# Fitting a nanobody to a Trm112p-domain protein

The site on this Trm112p-domain-containing protein from Mucorales posed a problem of mixed chemistry. Its helices and loops placed nonpolar side chains among charged residues and exposed backbone groups. A binder had to cover the oily surface while leaving the polar groups with partners or access to water.

Target sequence: MRLITHNMLQCHVKNCNNNNFPLRFEDVQVELIEADFNPEFLANMLNKIDWDALRNTAIQLGINTLPEQVPEDAEENEEFLKVLHSVILETHIQQGQMVCPNCSHVYKIKDGIPNMLLAEHEI

Starting design, a 116-residue nanobody: EVQLVESGGGLVQPGRSLTLSCAASGFTLSEVISGWYRQAPGKQRELVAAIWGGGTRYADSVKGRFTISRDNAKNSIYLQMNSLRPEDTALYYCAALDEFEQREYWGQGTQVTVSS

The predicted pose of the binder on its target:
């Protein structure tokens, strides 16, 4: 699972309505996998990313390359876009789990695939 | 040819409900991240709801009032909007993100107006 995907995931357990994003990684295996660099795609993604969630998650994974705020010239700043590319598209979580910070529900990750399915009573 | 076609917008009174639909052609919605964005006049486009695999995400402002769903047989996503407020007035866009191909797709938008 890429970090761009993680930035889109939220706890969806019934009655879990606050403090349920981002999901916290636990016991994860991180892998760096090269992807093609597409600066136009990255520039378009900037307004769809929760920046604070991405940066805080990256720091917890030992990645400290993201600035505190998105730069004013970000869409034209190729050096910044290359950093963003590495973090969101090349950083993969292959094994482990995500835990909701509100309800503690566990979403397991196996072979890069998060299990977001819920039991009937959890919907 | 890839297309996303929204429908279901209109004028509704506060407190009422509306269902938006988005039909996709040229790709399979269940294989990508898809969802709804909105843009109010003078504001930036913002995420309303997203769906990927079995998981969903909602903006805080719509949580508990709006529900996203997907019908794989119709290759469509829906946004059920309950307890509508004047602040929900916006142009609503269907969007899909293929993170592997690094492509995004947008519909033309459907207007939702919540007014007395």
């Amino acid at each position: 699972m890429r970090l761009i995907t993680h930035n889109m995931l939220q706890c969806h357990v019934k009655n879990c309505n606050n403090n349920n994003f981002p999901l916290r990684f636990e016991d994860v295996q991180v892998e760096l996998i090269e992807a093609d660099f597409n600066p136009e795609f990255l520039a378009n993604m900037l307004n769809k990313i929760d920046w604070d969630a991405l940066r805080n998650t990256a720091i917890q994974l030992g990645i400290n390359t993201l600035p505190e705020q998105v730069p004013e010239d970000a869409e034209e700043n190729e050096e910044f876009l290359k950093v963003l590319h590495s973090v969101i598209l090349e950083t993969h979580i292959q094994q482990g789990q995500m835990v909701c910070p509100n309800c503690s529900h566990v979403y397991k990750i196996k072979d890069g695939i998060p299990n977001m399915l819920l039991a009937e009573h959890e919907i | 040819e890839v297309q996303l076609v929204e429908s279901g917008g209109g004028l509704v009174q506060p407190g009422r409900s509306l269902t938006l639909s988005c039909a996709a052609s040229g790709f399979t919605l269940s294989e990508v991240i898809s969802g709804w964005y909105r843009q109010a006049p003078g504001k930036q486009r913002e995420l309303v709801a997203a769906i990927w695999g079995g998981g969903t995400r909602y903006a805080d402002s719509v949580k508990g009032r709006f529900t996203i769903s997907r019908d794989n047989a119709k290759n469509s996503i829906y946004l059920q909007m309950n307890s509508l407020r004047p602040e929900d007035t916006a142009l609503y866009y269907c969007a899909a993100l293929d993170e592997f191909e690094q492509r995004e797709y947008w519909g033309q938008g459907t207007q939702v107006t919540v007014s007395s």

All structures and binding effects here were predicted rather than measured, and could be mistaken. Residues are numbered sequentially along each chain, not by an antibody scheme, and CDR1 to CDR3 are the nanobody's binding loops. Each variant was made from, and compared with, the best design so far, called the current lead.

## Trial 1: G54L + R103Y

Versus the starting design, G54L + R103Y was predicted to bind worse. Binder G54 in CDR2 had only grazed target H12, M116 and L117, while binder R103 in CDR3 had grazed target F41. The variant could not be placed reliably on the target, and the effects of the two replacements could not be separated. Neither was kept.

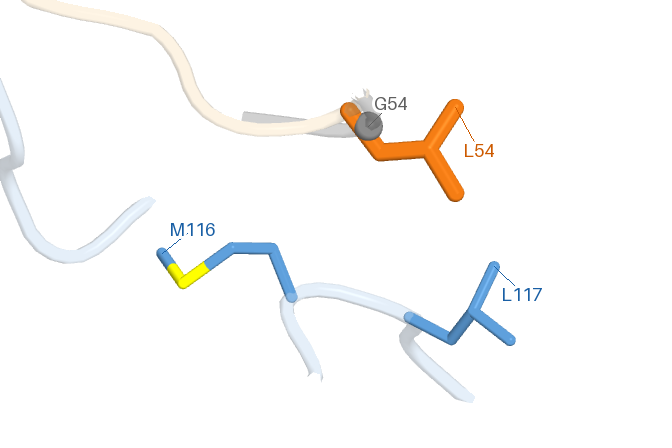
G54L near target M116 and L117, with the old residue in gray, the new side chain in orange and the target's residues in blue. Only one of the repeated predictions is pictured each time, with dashes for its possible hydrogen bonds; the text goes by what most predictions agree on, which may be fewer bonds.

## Trial 2: E99T

When E99T was tried, modelled binding rose. The CDR3 glutamate had hydrogen-bonded through its backbone to target R2, rested against target I4 and hydrogen-bonded to target T5. The smaller, neutral threonine kept the first two contacts and lost the third, so the contacts alone did not explain the gain. This variant became the current lead.

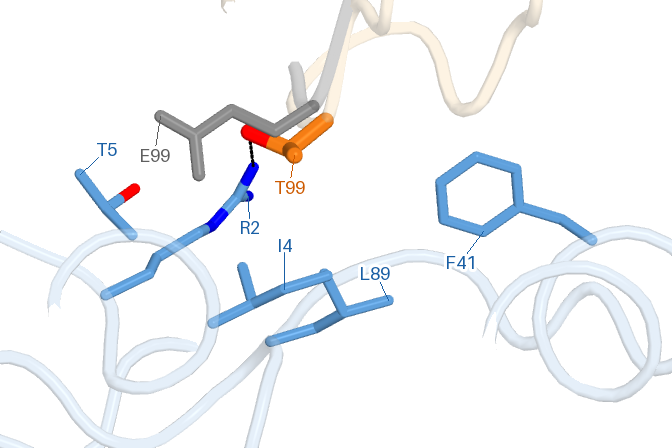
E99T with target R2, I4, T5, F41 and L89.

## Trial 3: Q102K

Edited by Q102K, the binder was expected to hold the target far less strongly. In CDR3, Q102 had hydrogen-bonded to the backbone of target D36 while lying against target F41 and L89. Lysine gave no dependable binding geometry, perhaps because a neutral amide suited this partly nonpolar spot better than a longer, charged side chain. Glutamine stayed.

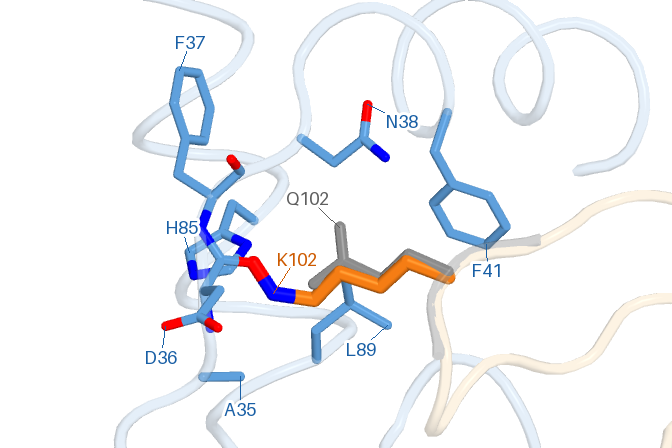
Q102K among target D36, N38, F41, H85 and L89.

## Trial 4: I33E

The prediction for I33E was much worse binding. Binder I33 in CDR1 had made a hydrophobic contact with target M8, and the variant had no trustworthy placement. Stripping water from a carboxylate is costly, and methionine offers no compensating charge, which may account for the loss. The replacement was dropped.

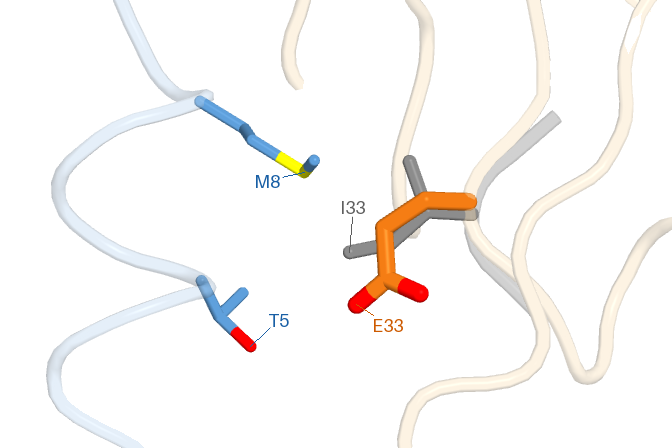
I33E beside target T5 and M8.

## Trial 5: E104Y

Introducing E104Y brought a steep decline in computed binding. Binder E104 in CDR3 had formed a salt bridge with target K48. Tyrosine both removed the charge and added a rigid, bulky ring. The ring may have fitted poorly, but no reliable complex emerged to show the cause. The current lead was unchanged.

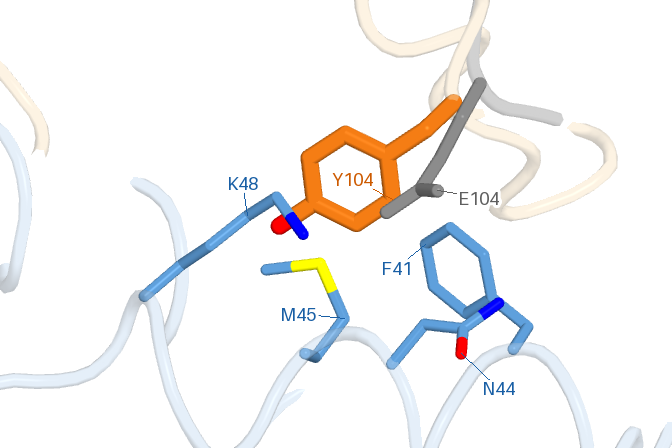
E104Y, laid onto the earlier design's pose, with target F41, N44, M45 and K48.

## Trial 6: F100D

Against the current lead, F100D was predicted to bind better. The CDR3 phenylalanine had hardly reached target R2, whereas aspartate formed a salt bridge with it. Binder E104 also gained contact with target M45, while binder T99 lost its backbone hydrogen bond to target R2. An acidic group probably suited the arginine's surroundings better than a little-used aromatic ring. F100D was carried forward.

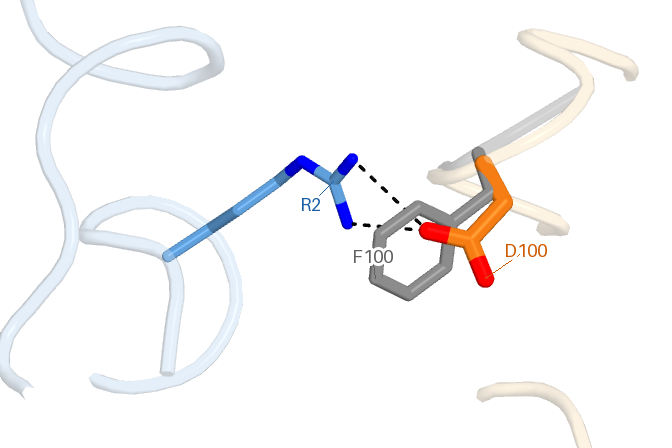
F100D beside target R2.

## Trial 7: V32L + E104M

With V32L + E104M, binding rose in the model. Binder position 32 in CDR1 had no persistent target contact before or after, although its neighbour I33 now also touched target T5. At binder position 104, methionine gave up the contact with target M45 and the salt bridge to target K48, and lay against that lysine instead.

A flexible, nonpolar side chain may have suited the lysine's hydrocarbon stem, but neither replacement was tested alone, so the credit belonged to the pair. Both were kept.

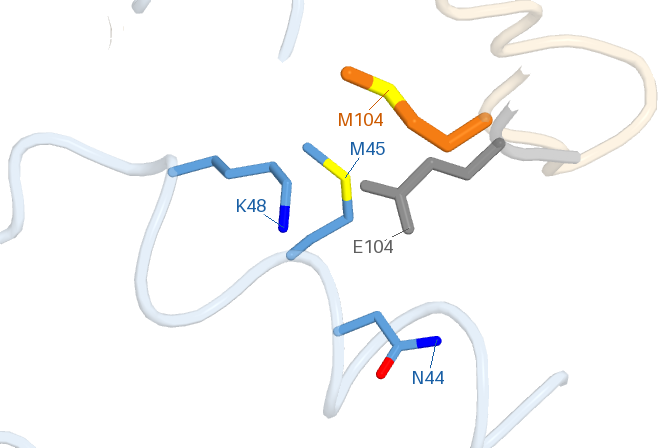
E104M with target N44, M45 and K48.

## Trial 8: T99E

After T99E, the binder was expected to bind about as strongly. Binder T99 now hydrogen-bonded to target R2 and packed against target R2 and I4. Glutamate kept that packing, made a salt bridge to the arginine and hydrogen-bonded to the backbone and side chain of target T5. Binder L97 also reached target I4.

These extra contacts brought no clear gain, and threonine stayed. Its advantage in Trial 2 had apparently depended on the surrounding sequence.

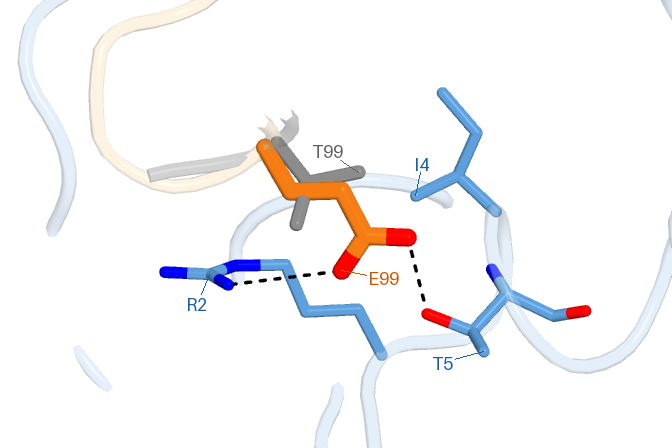
T99E with target R2, I4 and T5.

## Trial 9: L97F + Q102L

For L97F + Q102L, the forecast was far worse binding. In CDR3, L97 had covered target F41 and M45, while Q102 had bonded to the backbone of target D36 and touched target F41 and L89. The variant found no convincing position. Crowding by phenylalanine, loss of the glutamine's hydrogen bond or both could have been responsible. The pair was discarded.

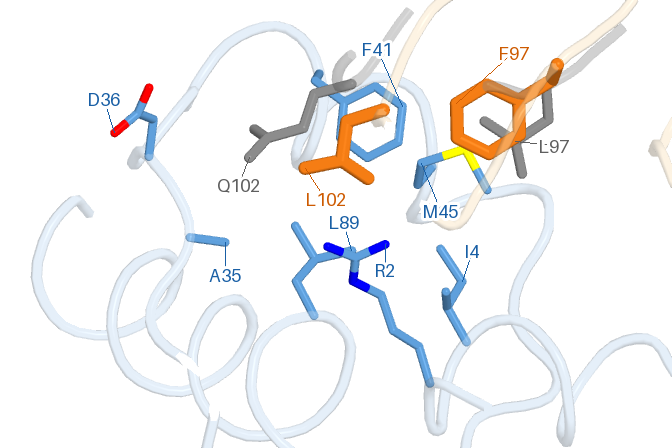
L97F + Q102L with target I4, D36, F41, M45 and L89.

## Trial 10: Q102L

Introducing Q102L alone produced a large decline in predicted binding, again without a reliable complex. This replacement was therefore damaging by itself, and the effect of L97F remained unknown. Leucine is nonpolar like target F41 and L89 but cannot hydrogen-bond to the target D36 backbone. Together with Q102K, the result suggested a need for glutamine's particular shape and neutral polar tip, and Q102 was retained.

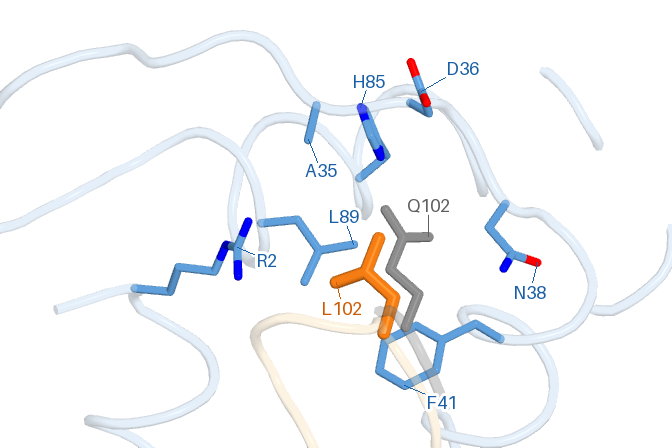
Q102L among target D36, N38, F41, H85 and L89.

## Trial 11: L97V + R103D

Compared with the current lead, L97V + R103D bound far worse in the model. Binder V97 still met target F41 and M45, and binder D103 brushed target F41 as arginine had. Elsewhere, binder T56 and R57 gained hydrogen bonds to target Q10 and N7, respectively, and binder Q102 reached target N38. Binder I33 lost contact with target T5, and binder K63 lost a hydrogen bond to the target N17 backbone.

These mixed shifts neither explained so large a loss nor singled out one replacement. Both were dropped.

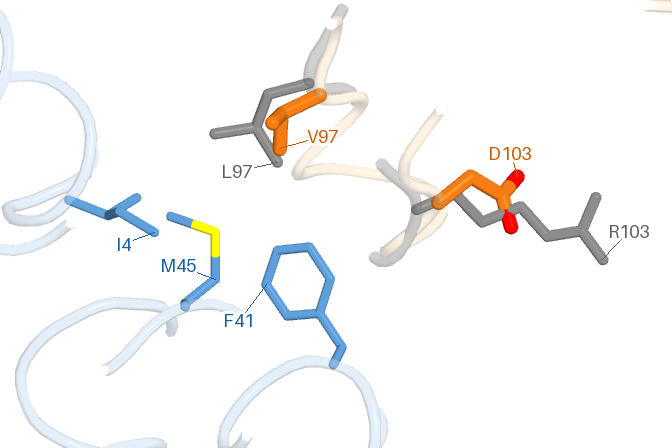
L97V + R103D with target I4, F41 and M45.

## Trial 12: W52H

When W52H was tried, modelled binding held roughly steady. In the current lead, W52 in CDR2 had rested on target T5 and P114, whereas the smaller histidine reached only the threonine. Tryptophan's large double ring thus seemed dispensable, but histidine offered no clear advantage and was not adopted.

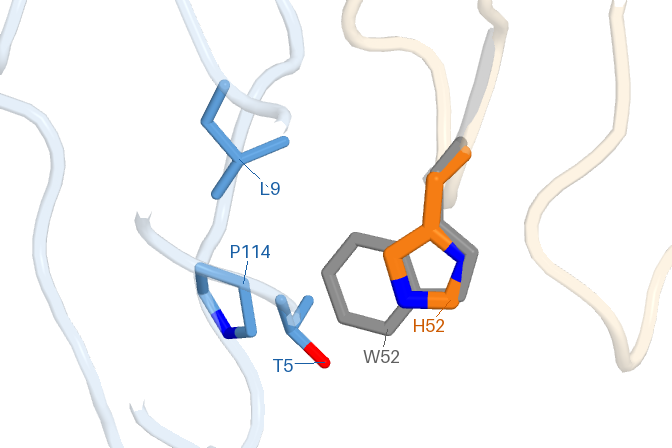
W52H with target T5, L9 and P114.

## Trial 13: W52Y

Edited by W52Y, the binder was predicted to bind more strongly. Tyrosine preserved tryptophan's contacts with target T5 and P114 and added target L9, which tryptophan had touched in the starting design but not in the current lead. A six-membered ring may have fitted this largely nonpolar patch more closely. The variant became the current lead.

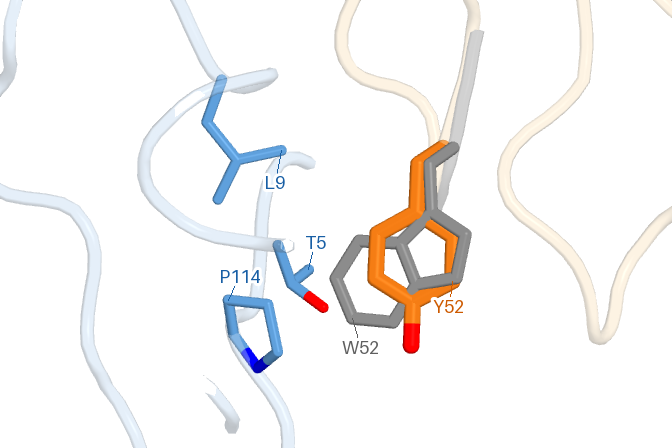
W52Y with target T5, L9 and P114.

## Trial 14: Y52F

The computed verdict on Y52F was little or no change. Phenylalanine, which lacks tyrosine's hydroxyl, covered the same target residues, T5, L9 and P114, and binder K63 gained contact with target N17. The ring therefore appeared to matter more than the hydroxyl. Tyrosine stayed.

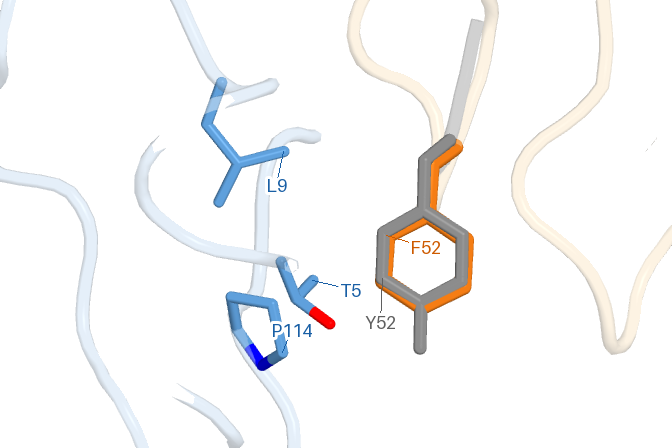
Y52F with target T5, L9 and P114.

## Trial 15: G53Y

Introducing G53Y caused a sharp fall in predicted binding. The CDR2 glycine had skimmed target M116 and L117, whereas tyrosine lay against target I113. Meanwhile, the packing of binder T99 shifted from target I4 to target R2. Glycine permits tight turns and close approach, so a large ring may have disturbed the loop or the binder's seating. Glycine was retained.

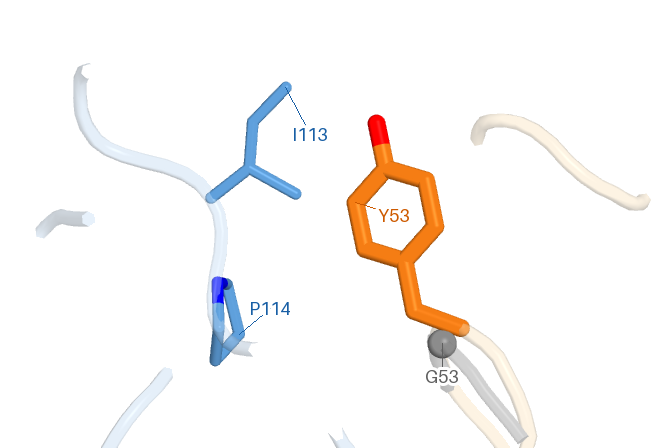
G53Y near target I113 and P114.

## Trial 16: T99E

Versus the current lead, which now carried Y52, T99E was predicted to bind about equally well. Threonine had hydrogen-bonded to target R2 and touched target I4. Glutamate packed against both and again formed the salt bridge to the arginine and the hydrogen bonds to target T5. The cost of dehydrating its charge may have offset these interactions. Threonine stayed.

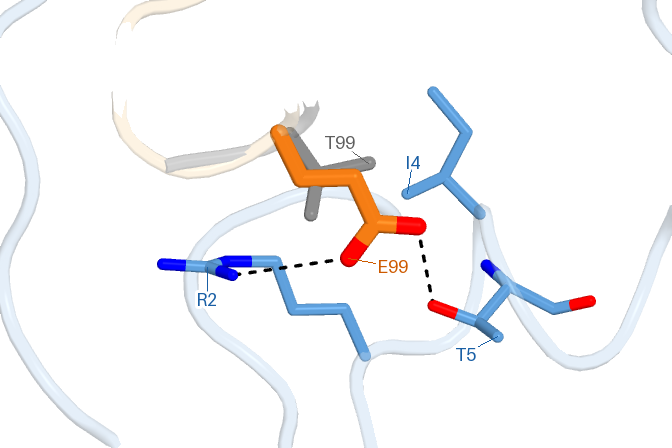
T99E beside target R2, I4 and T5.

## Trial 17: T99Y

When T99Y was tried, modelled binding dropped steeply. Tyrosine lost threonine's hydrogen bond to target R2, yet packed against target R2 and I4 and bonded to the backbone and side chain of target T5. Binder Q102 also gained contact with target N38. Glutamate had made similar contacts without such a penalty, so the ring's bulk was a plausible cause. The replacement was rejected.

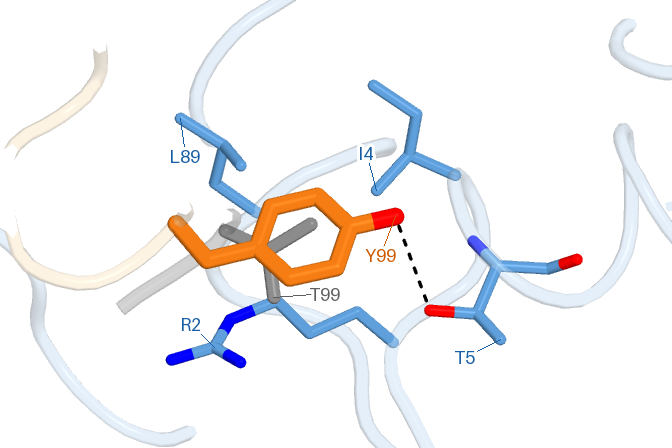
T99Y with target R2, I4, T5 and L89.

## Trial 18: D100E

With D100E, the binder was expected to bind about as strongly. Aspartate had formed a salt bridge with target R2, whereas the longer glutamate made only glancing contact. The gain in Trial 6 may therefore have come from nearby negative charge, or from removing phenylalanine, more than from one precise salt bridge. Aspartate was kept.

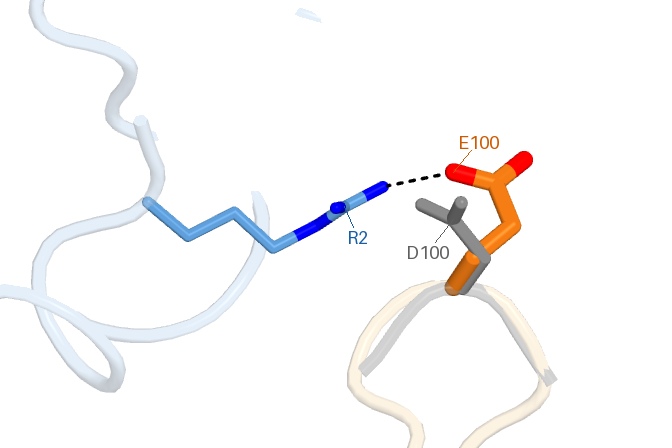
D100E beside target R2.

## The final design

The best design was the variant from Trial 13, which carried V32L + W52Y + E99T + F100D + E104M relative to the start. It was predicted to bind far better than the starting design, and its interface was modelled with confidence.

Final sequence: EVQLVESGGGLVQPGRSLTLSCAASGFTLSELISGWYRQAPGKQRELVAAIYGGGTRYADSVKGRFTISRDNAKNSIYLQMNSLRPEDTALYYCAALDTDEQRMYWGQGTQVTVSS

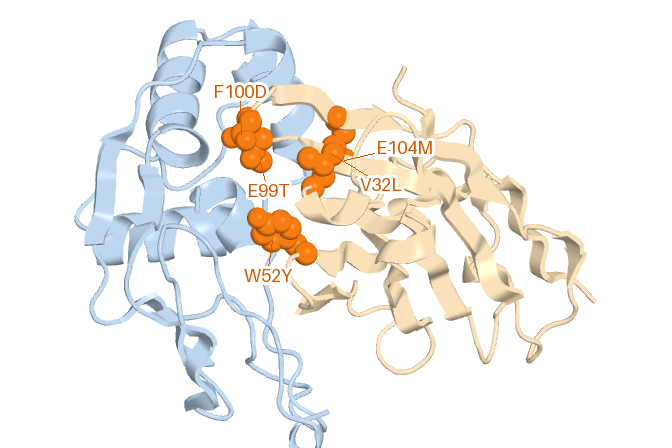
The whole final complex, with the target in pale blue, the binder in pale orange and the side chains that differ from the start as orange spheres.

## What the target wanted from a binder

The predictions favored nonpolar side chains of suitable size over the target's hydrophobic patches. Binder I33 covered target T5 and M8, and binder L97 covered target F41 and M45. At binder position 52, tyrosine or phenylalanine best suited target T5, L9 and P114. Binder M104, tested only alongside V32L, joined framework residues Y37 and W106 against target K48, where a salt bridge appeared unnecessary.

Among polar residues, the predictions favored glutamine at binder position 102, bonded to the backbone of target D36. Near target R2, they favored either acidic residue at binder position 100 and threonine at 99, with glutamate comparable there in the later designs.

Other contacts were never varied, so their importance was untested. Binder R57 bonded to the backbone of target N7 and lay against target M8, Q10 and F21. The backbone of binder Y58 bonded to target Q10, and binder L47 touched target M8.

In the binder, the predictions disfavored glutamate at 33, lysine or leucine at 102, and bulky tyrosine at 53, 99 or 104. They also disfavored G54L + R103Y and L97V + R103D, though only as pairs. Overall, they favored side chains matched in size and polarity to their surroundings over those that merely added contacts.